Recognition of an anti-sigma factor antagonist by an antibody Fv

The target is an anti-sigma factor antagonist from Pseudomonadota, possibly a single domain of it: MSIELEAFPRDGMTVVVVKGEIDGSSAPKLQEKILPLLQNDSALVLDLGAVSYMSSAGLRMLLLLYRHAASHNGRVAIAGLAESIRDTMEITGFLKFFTVANSVDEALQTLKKG

The starting design pairs heavy and light variable domains: VH: QVQLQESGPGLVKPSETLSLTCTVSGFSVSSYDLHWVRQAPGKGLEWLGVIYARGSTDYNTPFTSRLTISVDTSKNQFSLKLSSVTAADTAVYYCARSKYGYFDHWGQGTLVTVSS VL: EIVLTQSPDFQSVTPKEKVTITCRASQSVVLLLHWYQQKPDQSPKLLIKHISTLASGIPSRFSGSGSGTDFTLTINSLEAEDAATYYCQQSMELPLTFGQGTKLEIK

The predicted pose of the binder on its target:
Amino acid sequence: MSIELEAFPRDGMTVVVVKGEIDGSSAPKLQEKILPLLQNDSALVLDLGAVSYMSSAGLRMLLLLYRHAASHNGRVAIAGLAESIRDTMEITGFLKFFTVANSVDEALQTLKKG
Amino acid sequence: QVQLQESGPGLVKPSETLSLTCTVSGFSVSSYDLHWVRQAPGKGLEWLGVIYARGSTDYNTPFTSRLTISVDTSKNQFSLKLSSVTAADTAVYYCARSKYGYFDHWGQGTLVTVSS
Amino acid sequence: EIVLTQSPDFQSVTPKEKVTITCRASQSVVLLLHWYQQKPDQSPKLLIKHISTLASGIPSRFSGSGSGTDFTLTINSLEAEDAATYYCQQSMELPLTFGQGTKLEIK
């Protein structure tokens, strides 16, 4: 299963764009690339607008990113969640741990105020 | 009615392969994460591994070289093979399903004894 | 690997008493902490998922609380049928792990 990741700076923060499916095989690879970007006192926007599927392994990866950020005084926002993925996160109680926005621009604005 | 049921030989000789099948009803094997968990007599629970709904697997570290979990969607079953068994592999083996990290349904369990 | 340590290992309790069982994780599991009940010769049964959400059909005398690394299962007004072994389980990291278990017996 092919997964694509691009990272670039914007507004003093890091934007990470993910495309494809996040499952048991791809989630560890994404985690390995994203964790180093969560430095002390940094902010990261995770753009999931091109993510078509997220397994339980993917949801766990998001919580791992949150935990890492929380331990390093960092912040993570999620942008562009597909409705089905967002609904699953809401039902499970996962959503409350993240800043969630409809777009990258919205996420960046929210993190600037924090 | 969601049900999981383990089946397979109750006695396995040392060095041979332990093979179990879990037959499920009330849900599709392709819709949930499917796990094997074991419990040695008088001991606690040990997670062995998972096959995810989309077909990838993860195994507990001590078992990575010996364990295979697979699924047969046409029979609505998934299976465990554990090679090179020893007496330490004697346990009750459970199949279970999850979707959000917890095991909401378990099979009844089947005792497998490894003995000469 | 995340180690879950339960306390106590064993408790003899009187019906109608309040019982608490604790589970401590060696590192944060955020909300991915679940509780199971296992009666003799039975498979485990899910009691509580994600710290505090009761599973379907579980009586309201069961509750869960905690955060991060420290978690508690509470049985308000213990009933005789609650004699069992209780396990916590984390799903934050692989391998998935269980606590060593807490056995409750009725006096």
């Amino acid at each position: 299963m092919s997964i694509e990741l691009e990272a670039f700076p914007r507004d003093g923060m890091t934007v990470v764009v993910v495309k494809g499916e996040i499952d048991g095989s791809s989630a560890p690879k994404l985690q390995e690339k994203i964790l180093p970007l969560l430095q002390n006192d940094s902010a990261l926007v995770l753009d999931l607008g091109a993510v078509s599927y997220m397994s339980s392994a993917g949801l766990r990866m998001l919580l791992l990113l949150y935990r890492h950020a929380a331990s390093h005084n960092g912040r993570v926002a999620i942008a562009g969640l597909a409705e089905s993925i967002r609904d699953t996160m809401e039902i499970t109680g996962f959503l409350k741990f993240f800043t969630v926005a409809n777009s990258v621009d919205e996420a960046l604005q929210t993190l600037k105020k924090g | 009615q969601v049900q999981l049921q383990e089946s397979g030989p109750g006695l396995v000789k040392p060095s041979e392969t332990l093979s179990l099948t879990c037959t499920v009803s009330g849900f599709s094997v392709s819709s949930y994460d499917l796990h094997w968990v074991r419990q040695a007599p008088g001991k606690g629970l040990e997670w062995l591994g998972v096959i995810y709904a989309r077909g990838s697997t993860d195994y507990n570290t001590p078992f990575t070289s010996r364990l295979t979990i697979s699924v047969d969607t046409s029979k609505n079953q998934f299976s465990l093979k554990l090679s090179s068994v020893t007496a330490a592999d004697t346990a009750v083996y459970y199949c279970a399903r999850s979707k959000y990290g917890y095991f909401d349904h378990w099979g009844q369990g089947t005792l497998v004894t490894v003995s000469s | 690997e995340i180690v879950l340590t339960q306390s106590p290992d064993f408790q003899s309790v009187t019906p109608k008493e309040k019982v608490t069982i604790t589970c401590r994780a060696s590192q944060s599991v955020v909300l991915l902490l679940h509780w199971y009940q296992q009666k003799p010769d039975q498979s485990p049964k899910l009691l509580i998922k994600h710290i505090s959400t009761l599973a379907s059909g579980i009586p309201s005398r069961f509750s869960g609380s905690g955060s991060g690394t420290d978690f508690t299962l509470t049985i308000n007004s213990l009933e005789a049928e609650d004699a069992a072994t209780y396990y916590c389980q984390q799903s934050m990291e692989l391998p998935l792990t269980f606590g060593q278990g807490t056995k409750l017996e009725i006096k």

All structures and outcomes here are computed, not measured, and real binding may differ. Residues are numbered sequentially along each chain.

The heavy chain makes mixed contacts. Heavy D33 hydrogen-bonds to target S56, heavy Y52 rests on target G24 and A57, heavy R54 meets target E21 and Y53, and heavy Y100 lies against target T88 and T92. Light V30, L31, L32 and M92 cover a largely hydrophobic helical surface that includes target L63, L64, Y66, F94 and F97. Light S28 and E93 engage target R67, and light L94 leans on target R60. Each variant is made from, and compared with, the best design so far, called the incumbent.

1. The verdict on heavy A53→E is greatly improved predicted binding. This CDR-H2 alanine only grazes target Y53, whereas glutamate hydrogen-bonds to it. The longer side chain probably helps by bringing an acceptor within reach of the tyrosine. The variant becomes the incumbent.

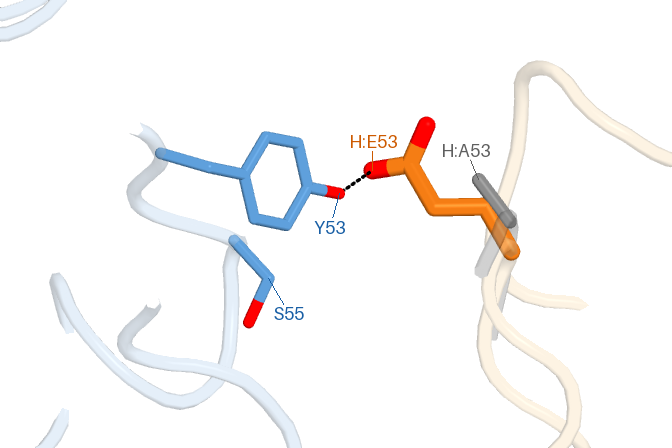
Heavy A53→E near target Y53 and S55, with the old side chain gray, the new one orange and target residues blue. Only one of the repeated predictions is pictured each time, with dashes for its possible hydrogen bonds; only those that persist from model to model count as bonds in the text.

2. Variant heavy S56→L is classed as lowering predicted affinity. The CDR-H2 serine scarcely reaches target G24 and S25. Leucine settles against both, but heavy Y52 loses its contact with target G24, which may cost more than a hydrocarbon gains on this polar loop. The incumbent stands.

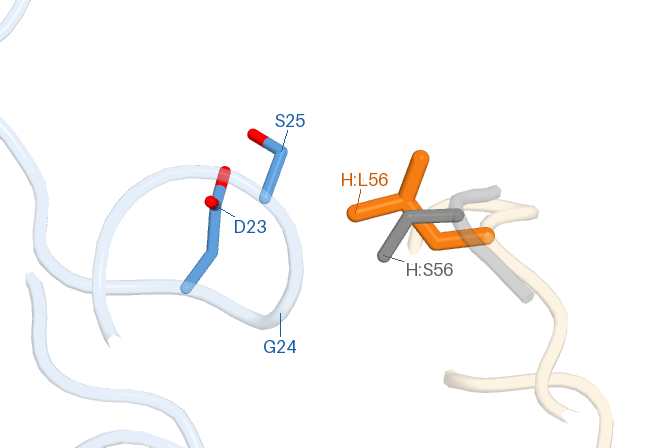
Heavy S56→L beside target D23, G24 and S25.

3. The heavy R54→I variant is expected to bind the target far worse. In CDR-H2, arginine forms a salt bridge with target E21 and lies against target Y53. With isoleucine the complex cannot be modelled reliably, plausibly because a short, uncharged side chain cannot pair with the glutamate. Arginine is retained.

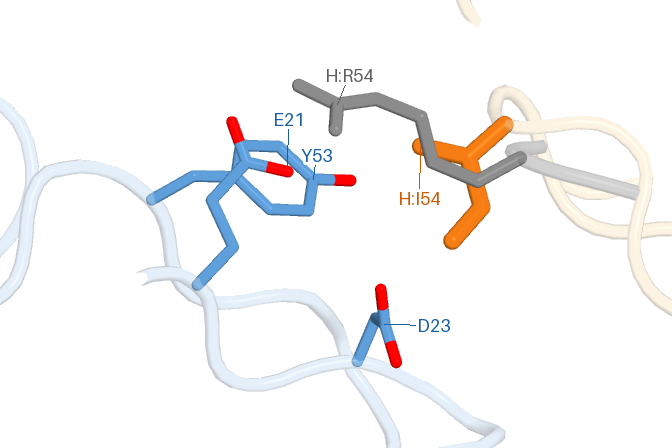
Heavy R54→I with target E21, D23 and Y53.

4. Here heavy Y100→K, light E93→N and light L94→F together sharply lower predicted binding. In the incumbent, the CDR-H3 tyrosine touches target L59, T88 and T92. In CDR-L3, the glutamate contacts target L64 and pairs with target R67, while the leucine meets target R60. The variant has no dependable binding geometry, and no single mutation can be blamed. None is kept.

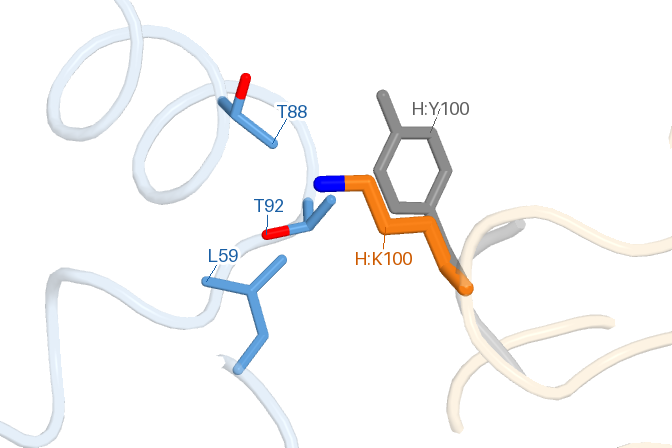
Heavy Y100→K, overlaid on the incumbent's pose, with target L59, T88 and T92.

5. What heavy D33→E produces is essentially unaltered predicted binding. The CDR-H1 aspartate hydrogen-bonds to target S56. Glutamate keeps that bond, adds one to the serine's backbone and fits against it, while light E93 loses its packing against target R67. These changes may offset one another, and aspartate stays.

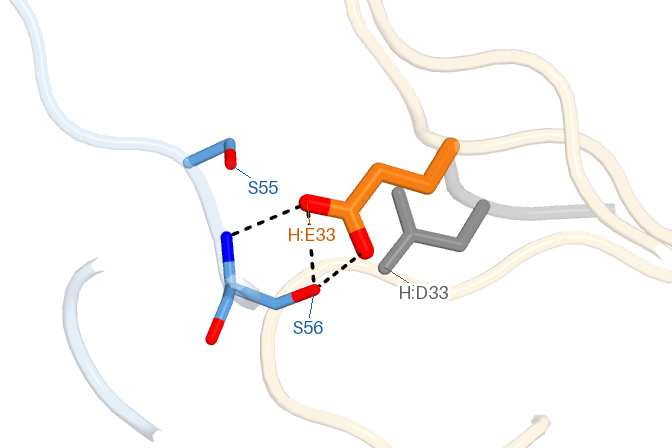
Heavy D33→E beside target S55 and S56.

6. The computed affinity conferred by heavy S56→E, light S28→Y and light H50→N exceeds that of the incumbent. The glutamate rests on target D23 and G24, reaching the loop more fully than serine, although it brings two negative charges close together. The CDR-L1 tyrosine preserves the packing and backbone hydrogen bond with target R67. In CDR-L2, histidine lies against target T92 and F94, whereas asparagine only brushes T92. These contacts do not readily explain the gain, and credit belongs to the set. All three mutations enter the incumbent.

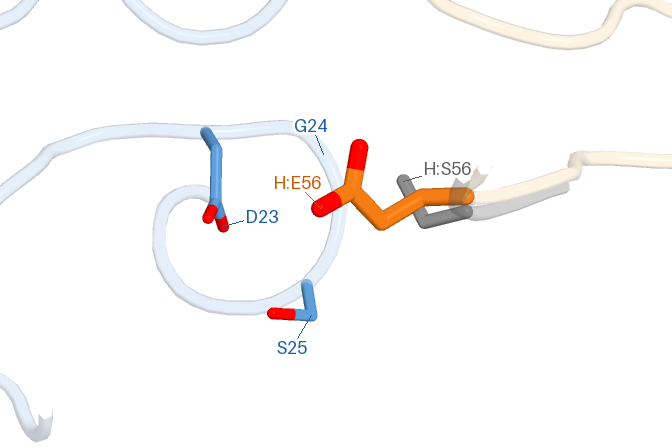
Heavy S56→E beside target D23, G24 and S25.

7. On balance, light L31→E leaves predicted binding about the same. The CDR-L1 leucine contacts target F94 and F97. Glutamate keeps F97, gives up F94 and forms a salt bridge with target K96. An ion pair apparently compensates for lost hydrophobic contact. The incumbent keeps leucine.

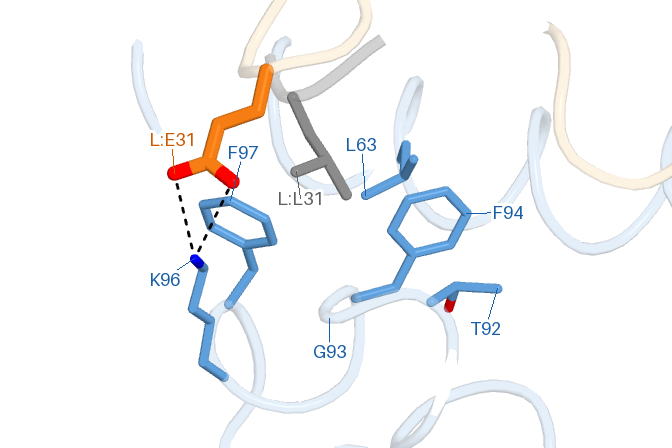
Light L31→E among target residues including F94, K96 and F97.

8. Variant heavy Y100→H is rated as roughly preserving computed affinity. Tyrosine spans target L59, T88 and T92, while the smaller histidine ring reaches only T92. The full tyrosine footprint therefore seems dispensable, at least when another aromatic ring replaces it. The incumbent is unchanged.

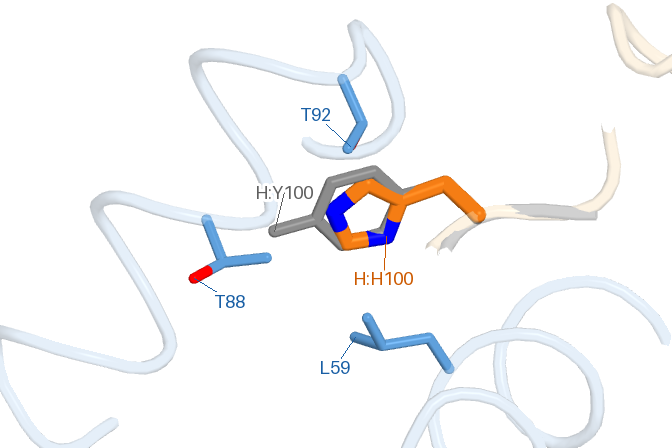
Heavy Y100→H with target L59, T88 and T92.

9. The variant combining heavy D33→N, heavy R54→T and light L94→P is predicted to bind far worse. The original residues supply, respectively, the hydrogen bond to target S56, the contacts with target E21 and Y53, and the packing against target R60. No trustworthy arrangement emerges for their replacements. Losing the arginine could be enough, judging from variant 3, but the effects cannot be separated. All three mutations are dropped.

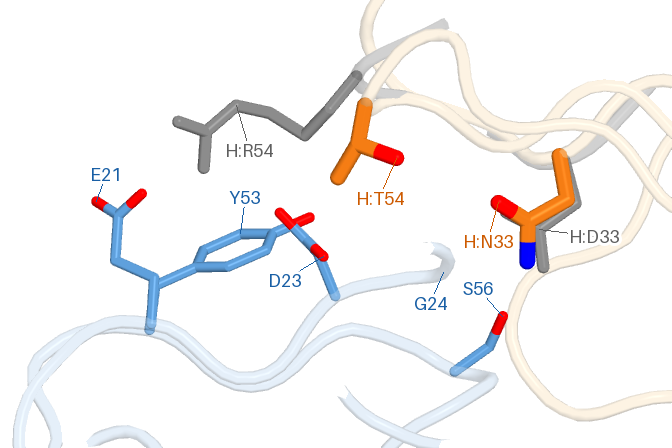
Heavy R54→T and D33→N, overlaid on the incumbent's pose, with target E21, D23, G24, Y53 and S56.

10. Here heavy D33→G steeply lowers modelled binding. Glycine removes the side chain that bonds to target S56, and the antibody's placement becomes uncertain. Since glutamate is tolerated, a carboxylate able to accept this hydrogen bond appears important, though added backbone flexibility may also contribute. Aspartate remains.

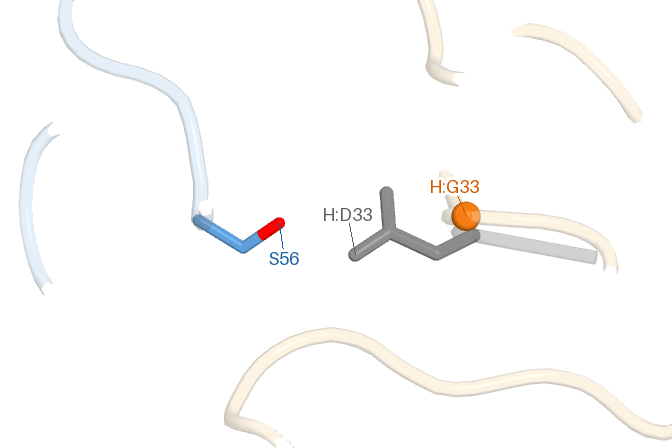
Heavy D33→G opposite target S56.

11. What light M92→L yields is tighter predicted binding. Both residues, in CDR-L3, nestle against target L63, L64 and R67, and after the mutation light V30 no longer contacts target R67. The contacts alone do not explain the gain, but the less flexible leucine may fit this helical surface at a lower entropic cost. The variant becomes the incumbent.

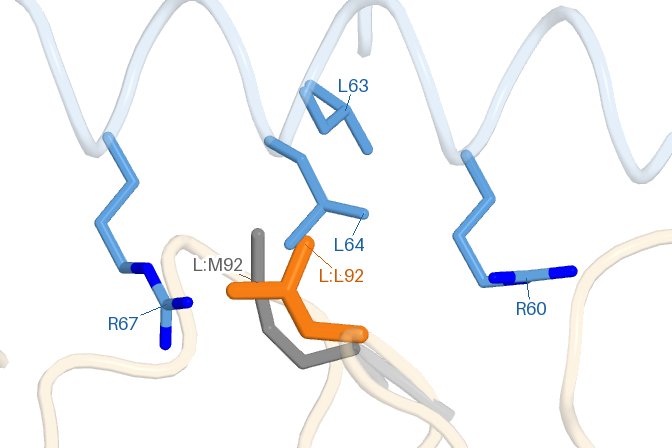
Light M92→L with target R60, L63, L64 and R67.

12. The affinity expected from heavy K99→S roughly equals that of the incumbent. Lysine and serine both make only marginal contact with target S56, which suggests that this CDR-H3 side chain contributes little to recognition. Lysine is kept.

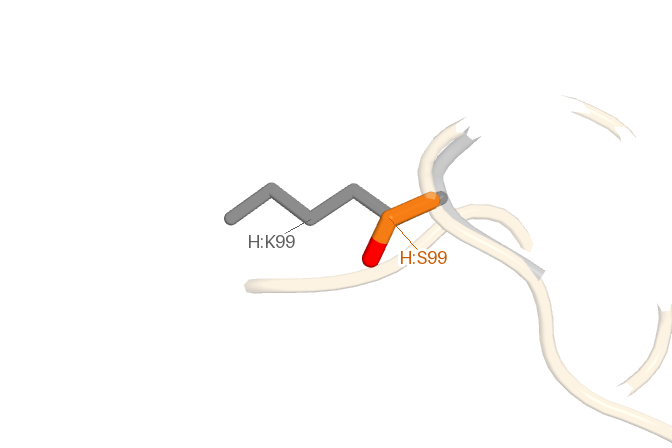
Heavy K99→S, with no target residue near enough to be drawn.

13. The result for heavy Y100→K alone is much poorer predicted binding. Of the tyrosine's partners, target L59, T88 and T92, lysine keeps only T92. Histidine does the same without penalty, so the smaller footprint is not a sufficient explanation. More likely, a flexible, positively charged chain suits this uncharged patch less well than a ring does. Tyrosine stays.

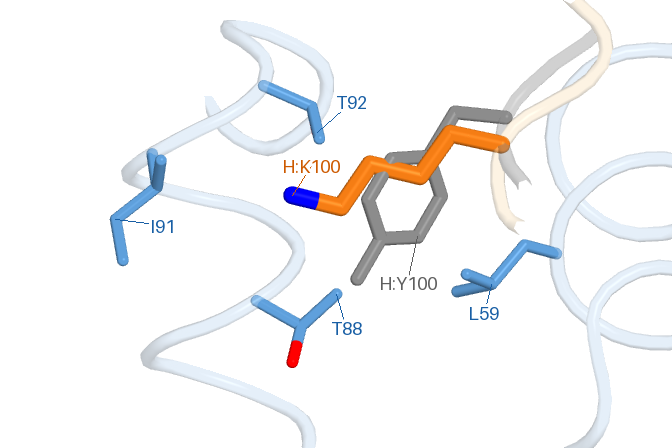
Heavy Y100→K with target L59, T88, I91 and T92.

14. Variant light Q27→W is classed as approximately preserving predicted affinity. The CDR-L1 glutamine hydrogen-bonds to target R67, whereas tryptophan lies against it. Heavy R54 also gains a salt bridge with target D23. The new contacts seem only to make up for the lost bond, and the mutation is not adopted.

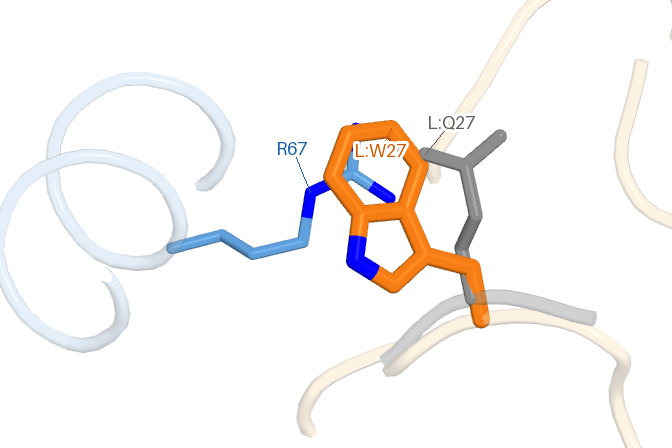
Light Q27→W beside target R67.

15. Here heavy R54→M, heavy Y100→T and light L94→Y greatly reduce expected binding. They remove the charge paired with target E21, the ring on target L59, T88 and T92, and the leucine against target R60. The resulting model is too uncertain to assign new contacts. The loss agrees with earlier sensitivity at both heavy positions but says nothing separate about light L94. The incumbent stands.

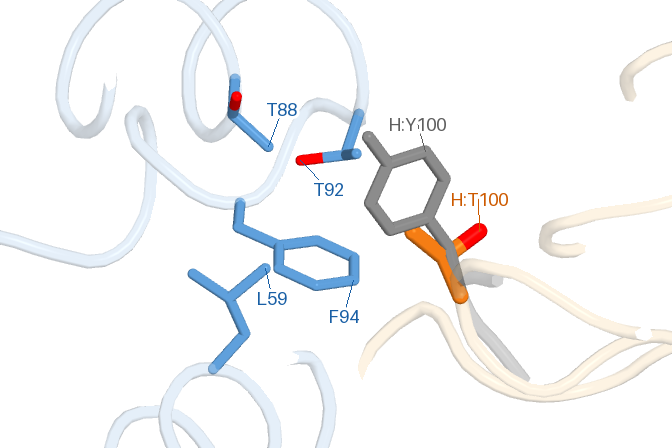
Heavy Y100→T, overlaid on the incumbent's pose, with target L59, T88, T92 and F94.

The best design overall is variant 11, predicted to bind far better than the start. It carries heavy A53→E and S56→E with light S28→Y, H50→N and M92→L: VH: QVQLQESGPGLVKPSETLSLTCTVSGFSVSSYDLHWVRQAPGKGLEWLGVIYERGETDYNTPFTSRLTISVDTSKNQFSLKLSSVTAADTAVYYCARSKYGYFDHWGQGTLVTVSS VL: EIVLTQSPDFQSVTPKEKVTITCRASQYVVLLLHWYQQKPDQSPKLLIKNISTLASGIPSRFSGSGSGTDFTLTINSLEAEDAATYYCQQSLELPLTFGQGTKLEIK

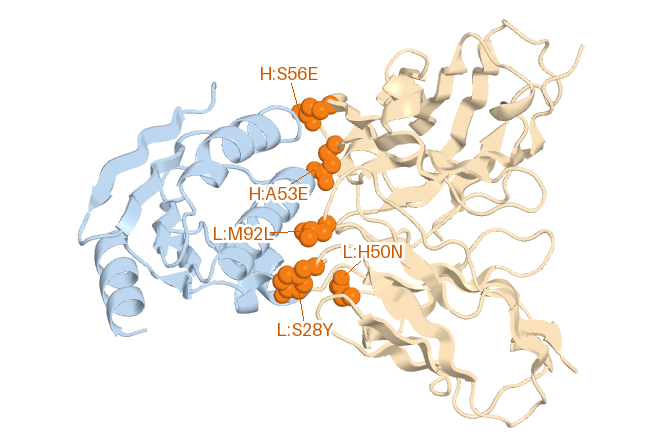
The final complex, with the target pale blue, the binder pale orange and side chains that differ from the start as orange spheres.

Against this target, the predictions favor specific polar contacts from the heavy chain: a carboxylate at position 33 for target S56, glutamate at 53 for target Y53, and arginine at 54 for target E21. At heavy 100 they favor an aromatic ring, tyrosine or histidine, against target T92. The light chain supplies hydrophobic cover, with leucine preferred to methionine at light 92 over target L63 and L64, while light Q27, Y28 and E93 engage target R67. Heavy E56, light Y28 and light N50 are supported only as a group, and light 27, light 31 and heavy 99 each tolerate the one replacement tried. The predictions disfavor giving up heavy R54, removing the side chain at heavy 33, and placing lysine at heavy 100 or leucine at heavy 56.